Substitutions in a minibinder against a DUF6575 domain protein

The binder covers a surface of strands, loops and helical segments on a DUF6575 domain-containing protein from a Chloroflexota bacterium, where aromatic and aliphatic side chains lie among acidic ones. Nothing here is measured in a lab: structures and outcomes alike come from computational prediction.

Target sequence: MLPTVHGLHLPDLPIKNRRLIADLIYFDGALLSYYRDNGRSHYLYYWCDADESYNRWLVVQVGDHTLRRFLARQITLRQLLLRTERTDAYLLDVGSDGQPARILRVELADLPDDYLPADETWYDASLSVFYDHLAARELMSMMQDSLQEAQSKLKLIEQIVSRAPEALQPAYVVS

Starting binder, 69 residues: MTEEEKLSRLLMKILQLSLRGPGADRRIEELFDEVEEKIEELARSGYSSETIDYFRSKYDELRRRHRRR

The two are predicted to dock like this:
Amino acid sequence: MLPTVHGLHLPDLPIKNRRLIADLIYFDGALLSYYRDNGRSHYLYYWCDADESYNRWLVVQVGDHTLRRFLARQITLRQLLLRTERTDAYLLDVGSDGQPARILRVELADLPDDYLPADETWYDASLSVFYDHLAARELMSMMQDSLQEAQSKLKLIEQIVSRAPEALQPAYVVS
Amino acid sequence: MTEEEKLSRLLMKILQLSLRGPGADRRIEELFDEVEEKIEELARSGYSSETIDYFRSKYDELRRRHRRR
């Protein structure tokens, strides 16, 4: 398993009492990790670069609403990382010995484009693991509200179609 | 790093590059070849069949995901 940033001391970040909630992209190690702190702020750690001597993580603070939109597949991973609560971020380098080697505050606008995923990567629940079940339930309850909104819109569309002139025909769906 | 950790790192690098889009496909194919070679080295070195099967399964899953892109 690849080492994660879980359990590392990060003294230069404004994150206190960090608690791992989920790995939102996990394969044979974490690529995207979601943490909360005592202040209920949401942080993402995205494995954005690596070479033979280090792993580089992009650390961003995200809004609760934005995170839920990603989990509901309303925005891409790229949009999630760029729609942070703040314009600044941190690059965290972890050396091959597992120790933090460097922490650098950066502006998101200054990041190389290839540090970010393509705007075609969506949340894939088959790659996620939630470790905090209470936090998972909190997120799911707000996703249920979004699903109810979508179902309400669909029901309204159905009502509009059923009242349209008789010339309207059902379209055949090409799968 | 252990040999298993090195192999996990290669697998994770494939996924990392694939998230960036198709521009790194040549590098991704090189990494797939490296993973396959490494798995064979571990098999020859006497690692358990459970360990080898685990990494082959991960390799096959990444191949499937890459083809779907």

Binder helix 1 runs across target F27, D28, L31 and W47, and the following loop reaches target D114. Helix 3 also meets target F27 and D28, and extends to D124 and L127. Each variant is built on the current lead, initially the starting design, and every substitution is in the binder.

The first variant is R20->N + L62->F. Loop residue R20 lies against target D114 and hydrogen bonds to the backbone of C48 and D114, while L62 in helix 3 touches target F27. The variant scores far below the current lead and is dropped. It has no reliable predicted placement, so contacts cannot explain the loss.

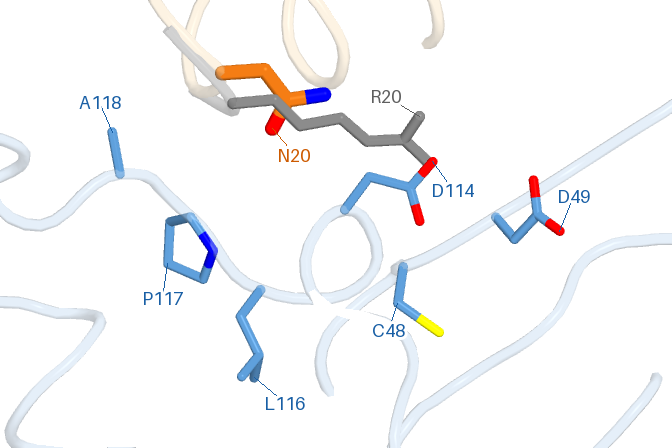
R20->N overlaid on the earlier pose, with the old side chain gray, the new one orange and target residues, including C48 and D114, blue. Only one of the repeated predictions is pictured each time, with dashes for its possible hydrogen bonds; the description keeps to bonds found in a majority of the models.

In L15->H + R65->K, the helix 1 leucine starts against target F27 and L31, and the helix 3 arginine forms a salt bridge with target D124 and touches L127. This pair scores below the current lead. H15 keeps the same neighbors, but K65 only grazes target S126 and L127. Either the missing salt bridge or a polar ring among hydrophobic groups could be responsible.

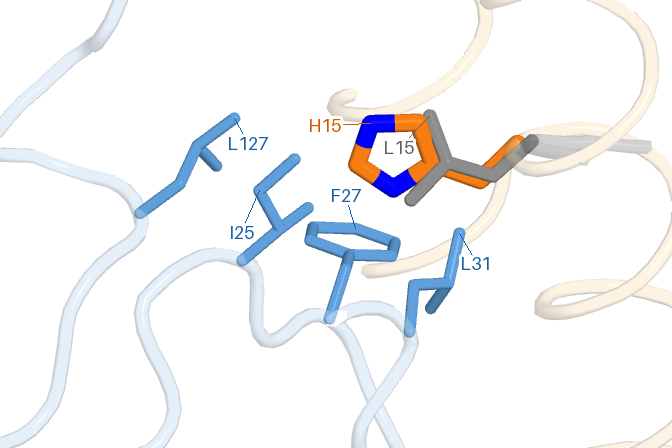
L15->H beside target I25, F27, L31 and L127.

K58->H + L62->R changes two helix 3 residues that rest on target F27. The result is far below the current lead. H58 hydrogen bonds to target D28, and R62 forms a salt bridge with it and bonds to the F27 backbone. Meanwhile, binder S8 and Y54 lose their bonds to D28, suggesting that the new partners displace a better arrangement.

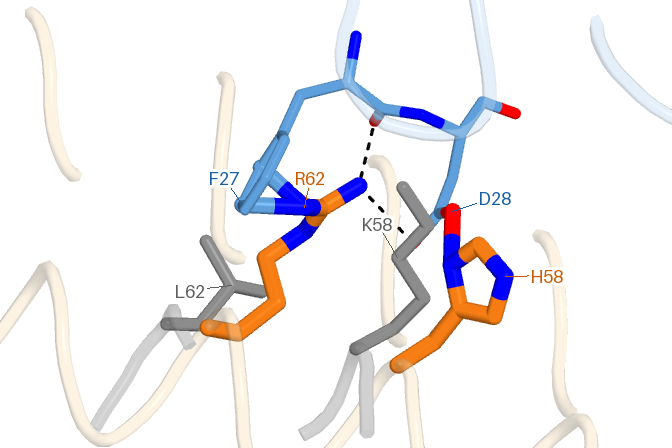
K58->H + L62->R beside target F27 and D28.

Next is Q16->R + L62->M. Q16 in helix 1 touches target W47 and bonds to its backbone, and L62 touches target F27. Scoring above the starting design, this variant becomes the current lead. R16 gives up the hydrogen bond but stretches along target W47, C48 and D49, while M62 stays on F27 and binder L15 leaves it. A long, positive side chain plausibly suits this acidic strand, though neither substitution is tested alone.

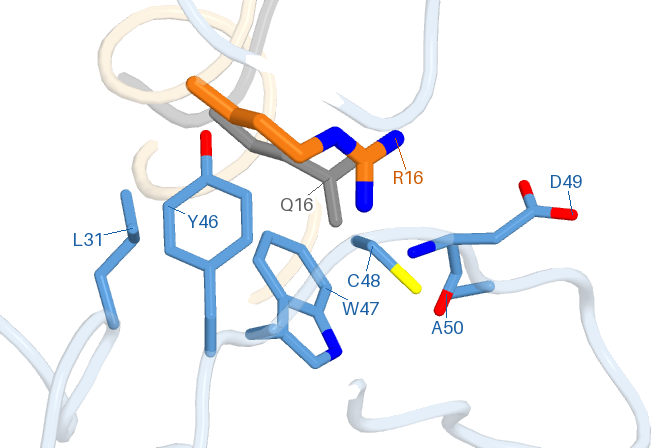
Q16->R with target W47, C48 and D49.

M12->V + L19->V alters helix 1. M12 contacts target L2, F27, D28, G29, L31 and W47. L19 touches target L31 and T121, and its backbone bonds to A118 and T121. The variant falls far below the current lead, and the prediction cannot place it with confidence. Short, beta-branched valines may fail to reach the surface and may also weaken the helix.

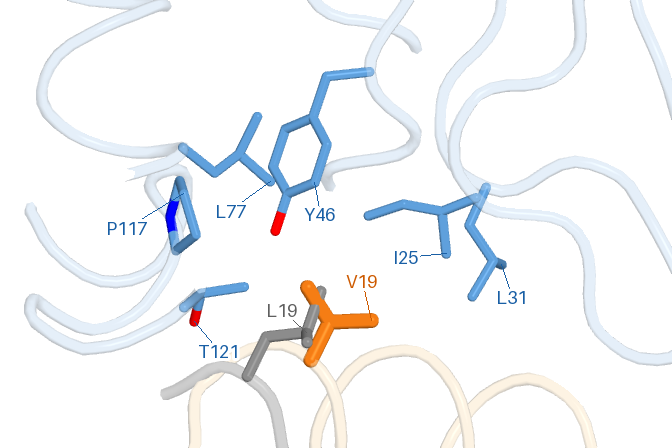
L19->V near target L31, Y46, P117 and T121.

With L15->M + L19->K, both outgoing leucines touch target L31, and L19 also meets T121. These substitutions score far below the current lead. M15 adds target F27 and L127, while K19 keeps the backbone bonds but loses L31. Binder M12 also leaves target F27, and K58 loses a bond to its backbone. A charge at a largely hydrophobic site is one likely cost.

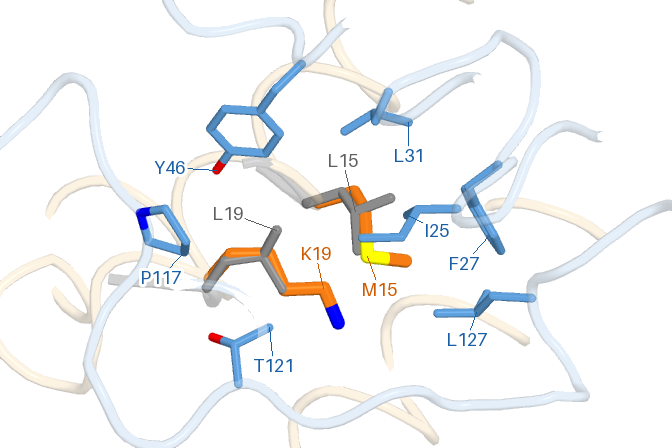
L15->M + L19->K with target F27, L31, T121 and L127.

S8->F + Y54->H replaces two hydrogen bond partners of target D28, in helices 1 and 3 respectively. S8 also touches target M1 and bonds to its backbone. The pair lands far below the current lead, with no dependable pose. Phenylalanine cannot supply serine's hydroxyl and may crowd the site, but that is an inference from chemistry alone.

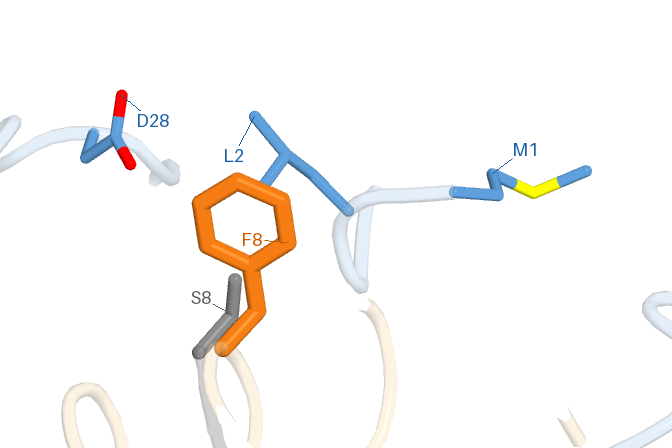
S8->F near target M1, L2 and D28.

In R20->T + F55->L, the arginine rests on target D114 and bonds to its backbone, while F55 in helix 3 only brushes target D28. The variant scores below the current lead. T20 hardly reaches the target, and L55 makes no lasting contact. Lost reach from the loop may matter, as may the loss of binder Y54's bond to target D28.

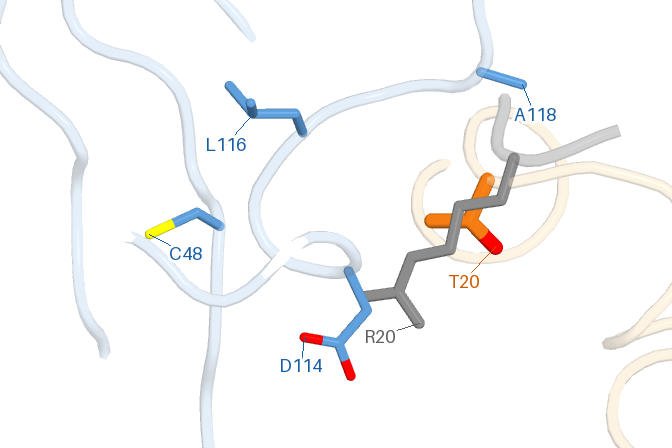
R20->T with target C48, D114, L116 and A118.

L19->I + Y54->F exchanges the leucine on target L31 and T121 and the tyrosine bonded to target D28. It comes out far below the current lead. I19 adds target Y46 and P117, while F54 stays against D28 without a hydrogen bond. The missing hydroxyl and beta branching in helix 1 are both possible causes.

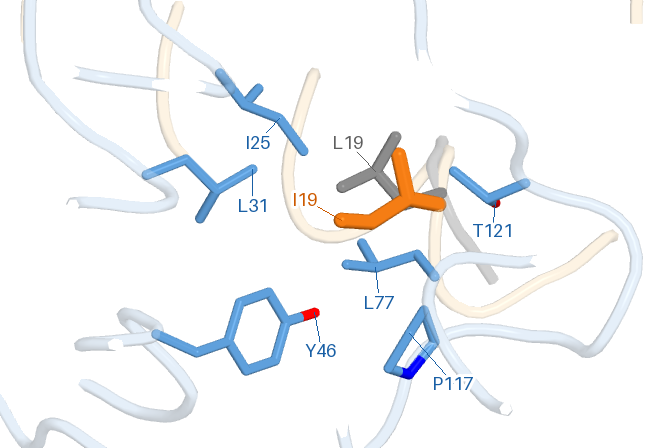
L19->I among target L31, Y46, P117 and T121.

M1->V + L19->I pairs the same leucine substitution with one at the binder's N terminus, which scarcely meets target E52. This scores below the current lead. V1 touches target S96, and I19 again adds Y46 and P117, so the contacts do not explain the decline. The milder loss hints that Y54->F contributes to the previous result.

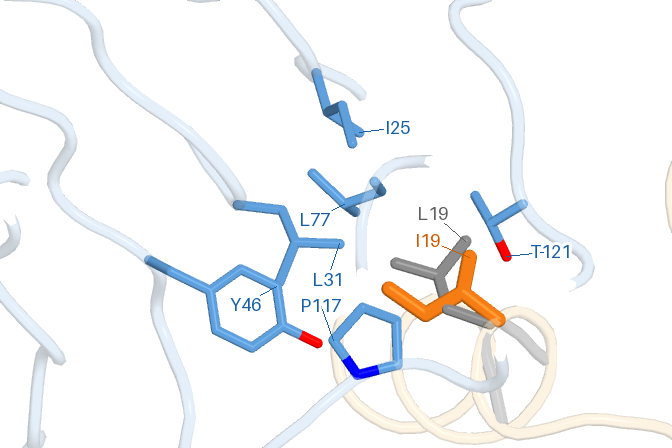
L19->I with target I25, L31, Y46, L77, P117 and T121.

K58->H + M62->L changes two residues on target F27, with K58 also bonding to its backbone. The combination places below the current lead. Both new residues still touch F27, but the hydrogen bond is gone. Histidine may lack lysine's useful reach, and a new salt bridge from binder R20 to target D114 evidently does not compensate.

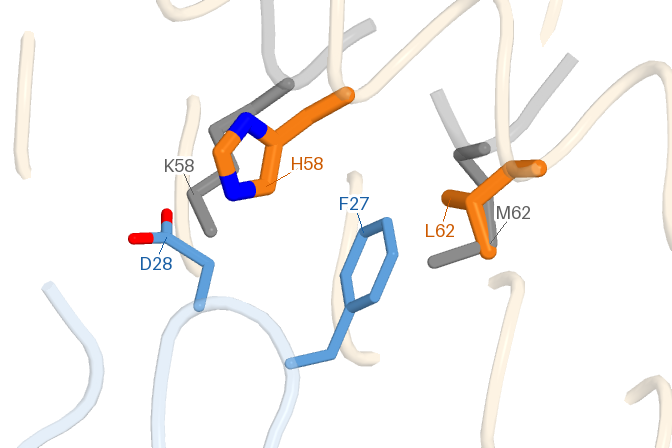
K58->H + M62->L beside target F27 and D28.

In E5->K + R20->F, the helix 1 glutamate lightly brushes target M1 and P3, and the arginine bonds to the target D114 backbone. The variant scores far below the current lead. K5 remains peripheral, while F20 lies against target D114, L116 and P117 without a hydrogen bond. Nonpolar contact seems a poor replacement for arginine's bond, although the charge reversal at position 5 could contribute.

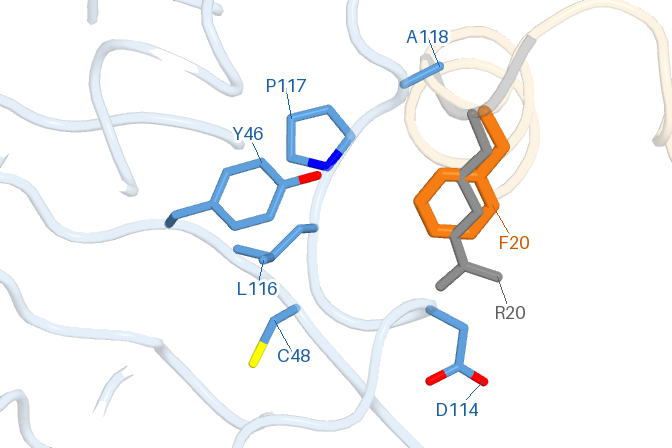
R20->F near target D114, L116 and P117.

L19->F + Y54->H again replaces the leucine on target L31 and T121 and the tyrosine bonded to target D28. It scores above the current lead and takes its place. F19 keeps the leucine's contacts and backbone bonds and adds target I25, L77 and P117, while H54 preserves the D28 bond. Binder R9 and K13 gain contact with target W47, though M12 leaves F27 and D28. The phenyl ring probably fills the hydrophobic pocket more fully without beta branching, but the gain belongs to the pair. Histidine's acceptance here also points to S8->F as the likelier problem earlier.

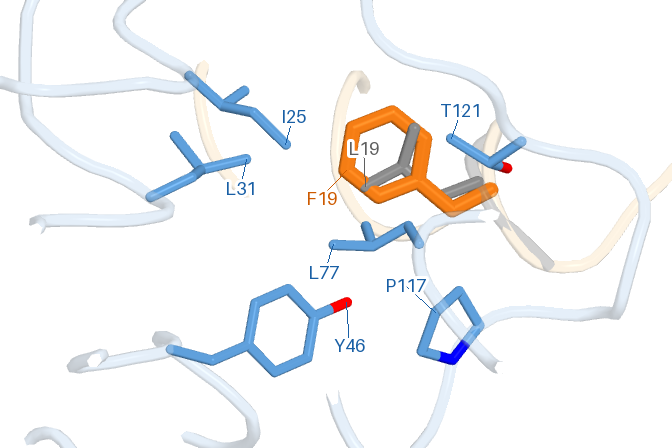
L19->F among target I25, L31, L77, P117 and T121.

F32->L + M62->L combines a helix 2 position that has no persistent target contact with the methionine on target F27. The pair scores above the current lead and is carried forward. L32 likewise makes no lasting contact, and L62 stays on F27. Binder M12 and H54 settle against target D28, and F19 trades target L31 for Y46. Direct contacts at the substituted positions offer no explanation, so a shift in the binder's own packing is a possibility.

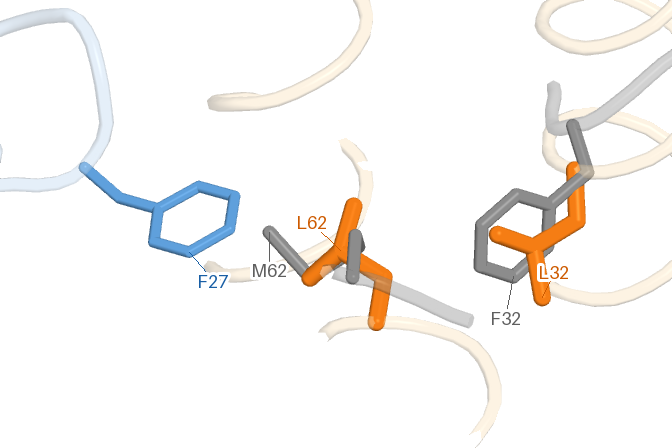
F32->L + M62->L with target F27.

R16->V + F55->N replaces the arginine along target W47 and C48 and the phenylalanine grazing target D28. The outcome is below the current lead. V16 touches target L31 and W47 but not C48, and binder N55 remains marginal. Valine may be too short to follow the strand, or asparagine may unsettle helix 3, where H54 and R65 both lose some contact.

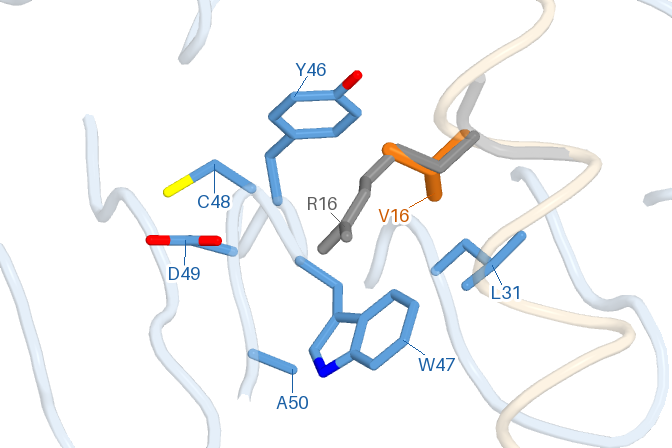
R16->V near target L31, W47 and C48.

In R9->W + R16->Y, both helix 1 arginines touch target W47. R9 also bonds to the backbone of target D51 and Y54, and R16 touches target C48. This variant scores below the current lead. W9 meets target P3, W47, A50 and D51 and bonds to target N55, while Y16 adds a bond to the C48 backbone. These gains may not repay the loss of R9's backbone bonds and of positive charge beside an acidic strand.

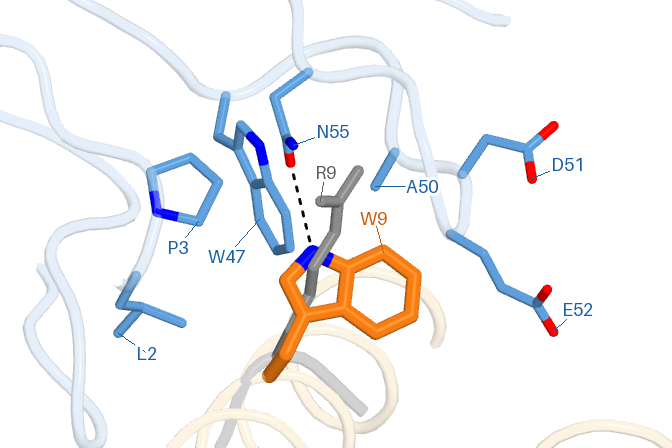
R9->W with target P3, W47, A50, D51 and N55.

The best design overall carries Q16->R + L19->F + F32->L + Y54->H, with position 62 back at leucine. It scores far above the starting design, and its interface is predicted with confidence.

Final binder: MTEEEKLSRLLMKILRLSFRGPGADRRIEELLDEVEEKIEELARSGYSSETIDHFRSKYDELRRRHRRR

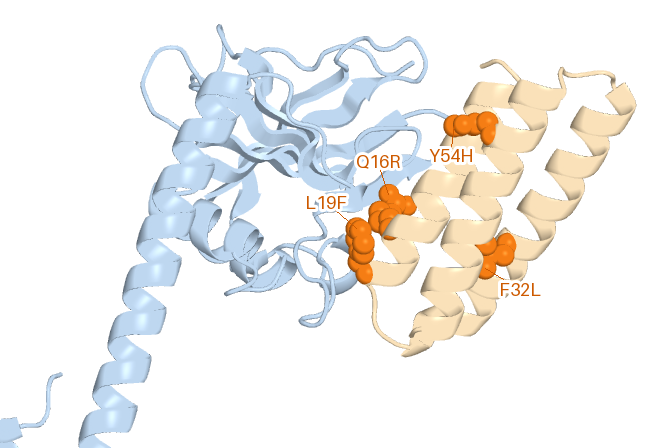
The final complex, with the target pale blue, the binder pale orange and side chains that differ from the start as orange spheres.

Against this target, the predictions favor a hydrophobic face on helix 1: M12 and L15 over target L31 and its neighbors, and F19 among target I25, Y46, L77, P117 and T121, its backbone bonded to A118. They favor arginines around that face, with R9 and R16 along the target W47 strand, R20 at the target D114 backbone and helix 3's R65 paired with target D124. Target D28 is best served by a small hydrogen bond donor at binder position 8 and a ring donor at 54, while binder L11, L15, K58, E61 and L62 surround target F27.

Because the substitutions come in pairs, the cautions are inferences. The predictions disfavor beta-branched or charged residues at binder position 19, shortening at 12, bulk at 8, histidine at 58, loss of the donor at 54, and replacing the interface arginines, even when the replacement touches more of the target.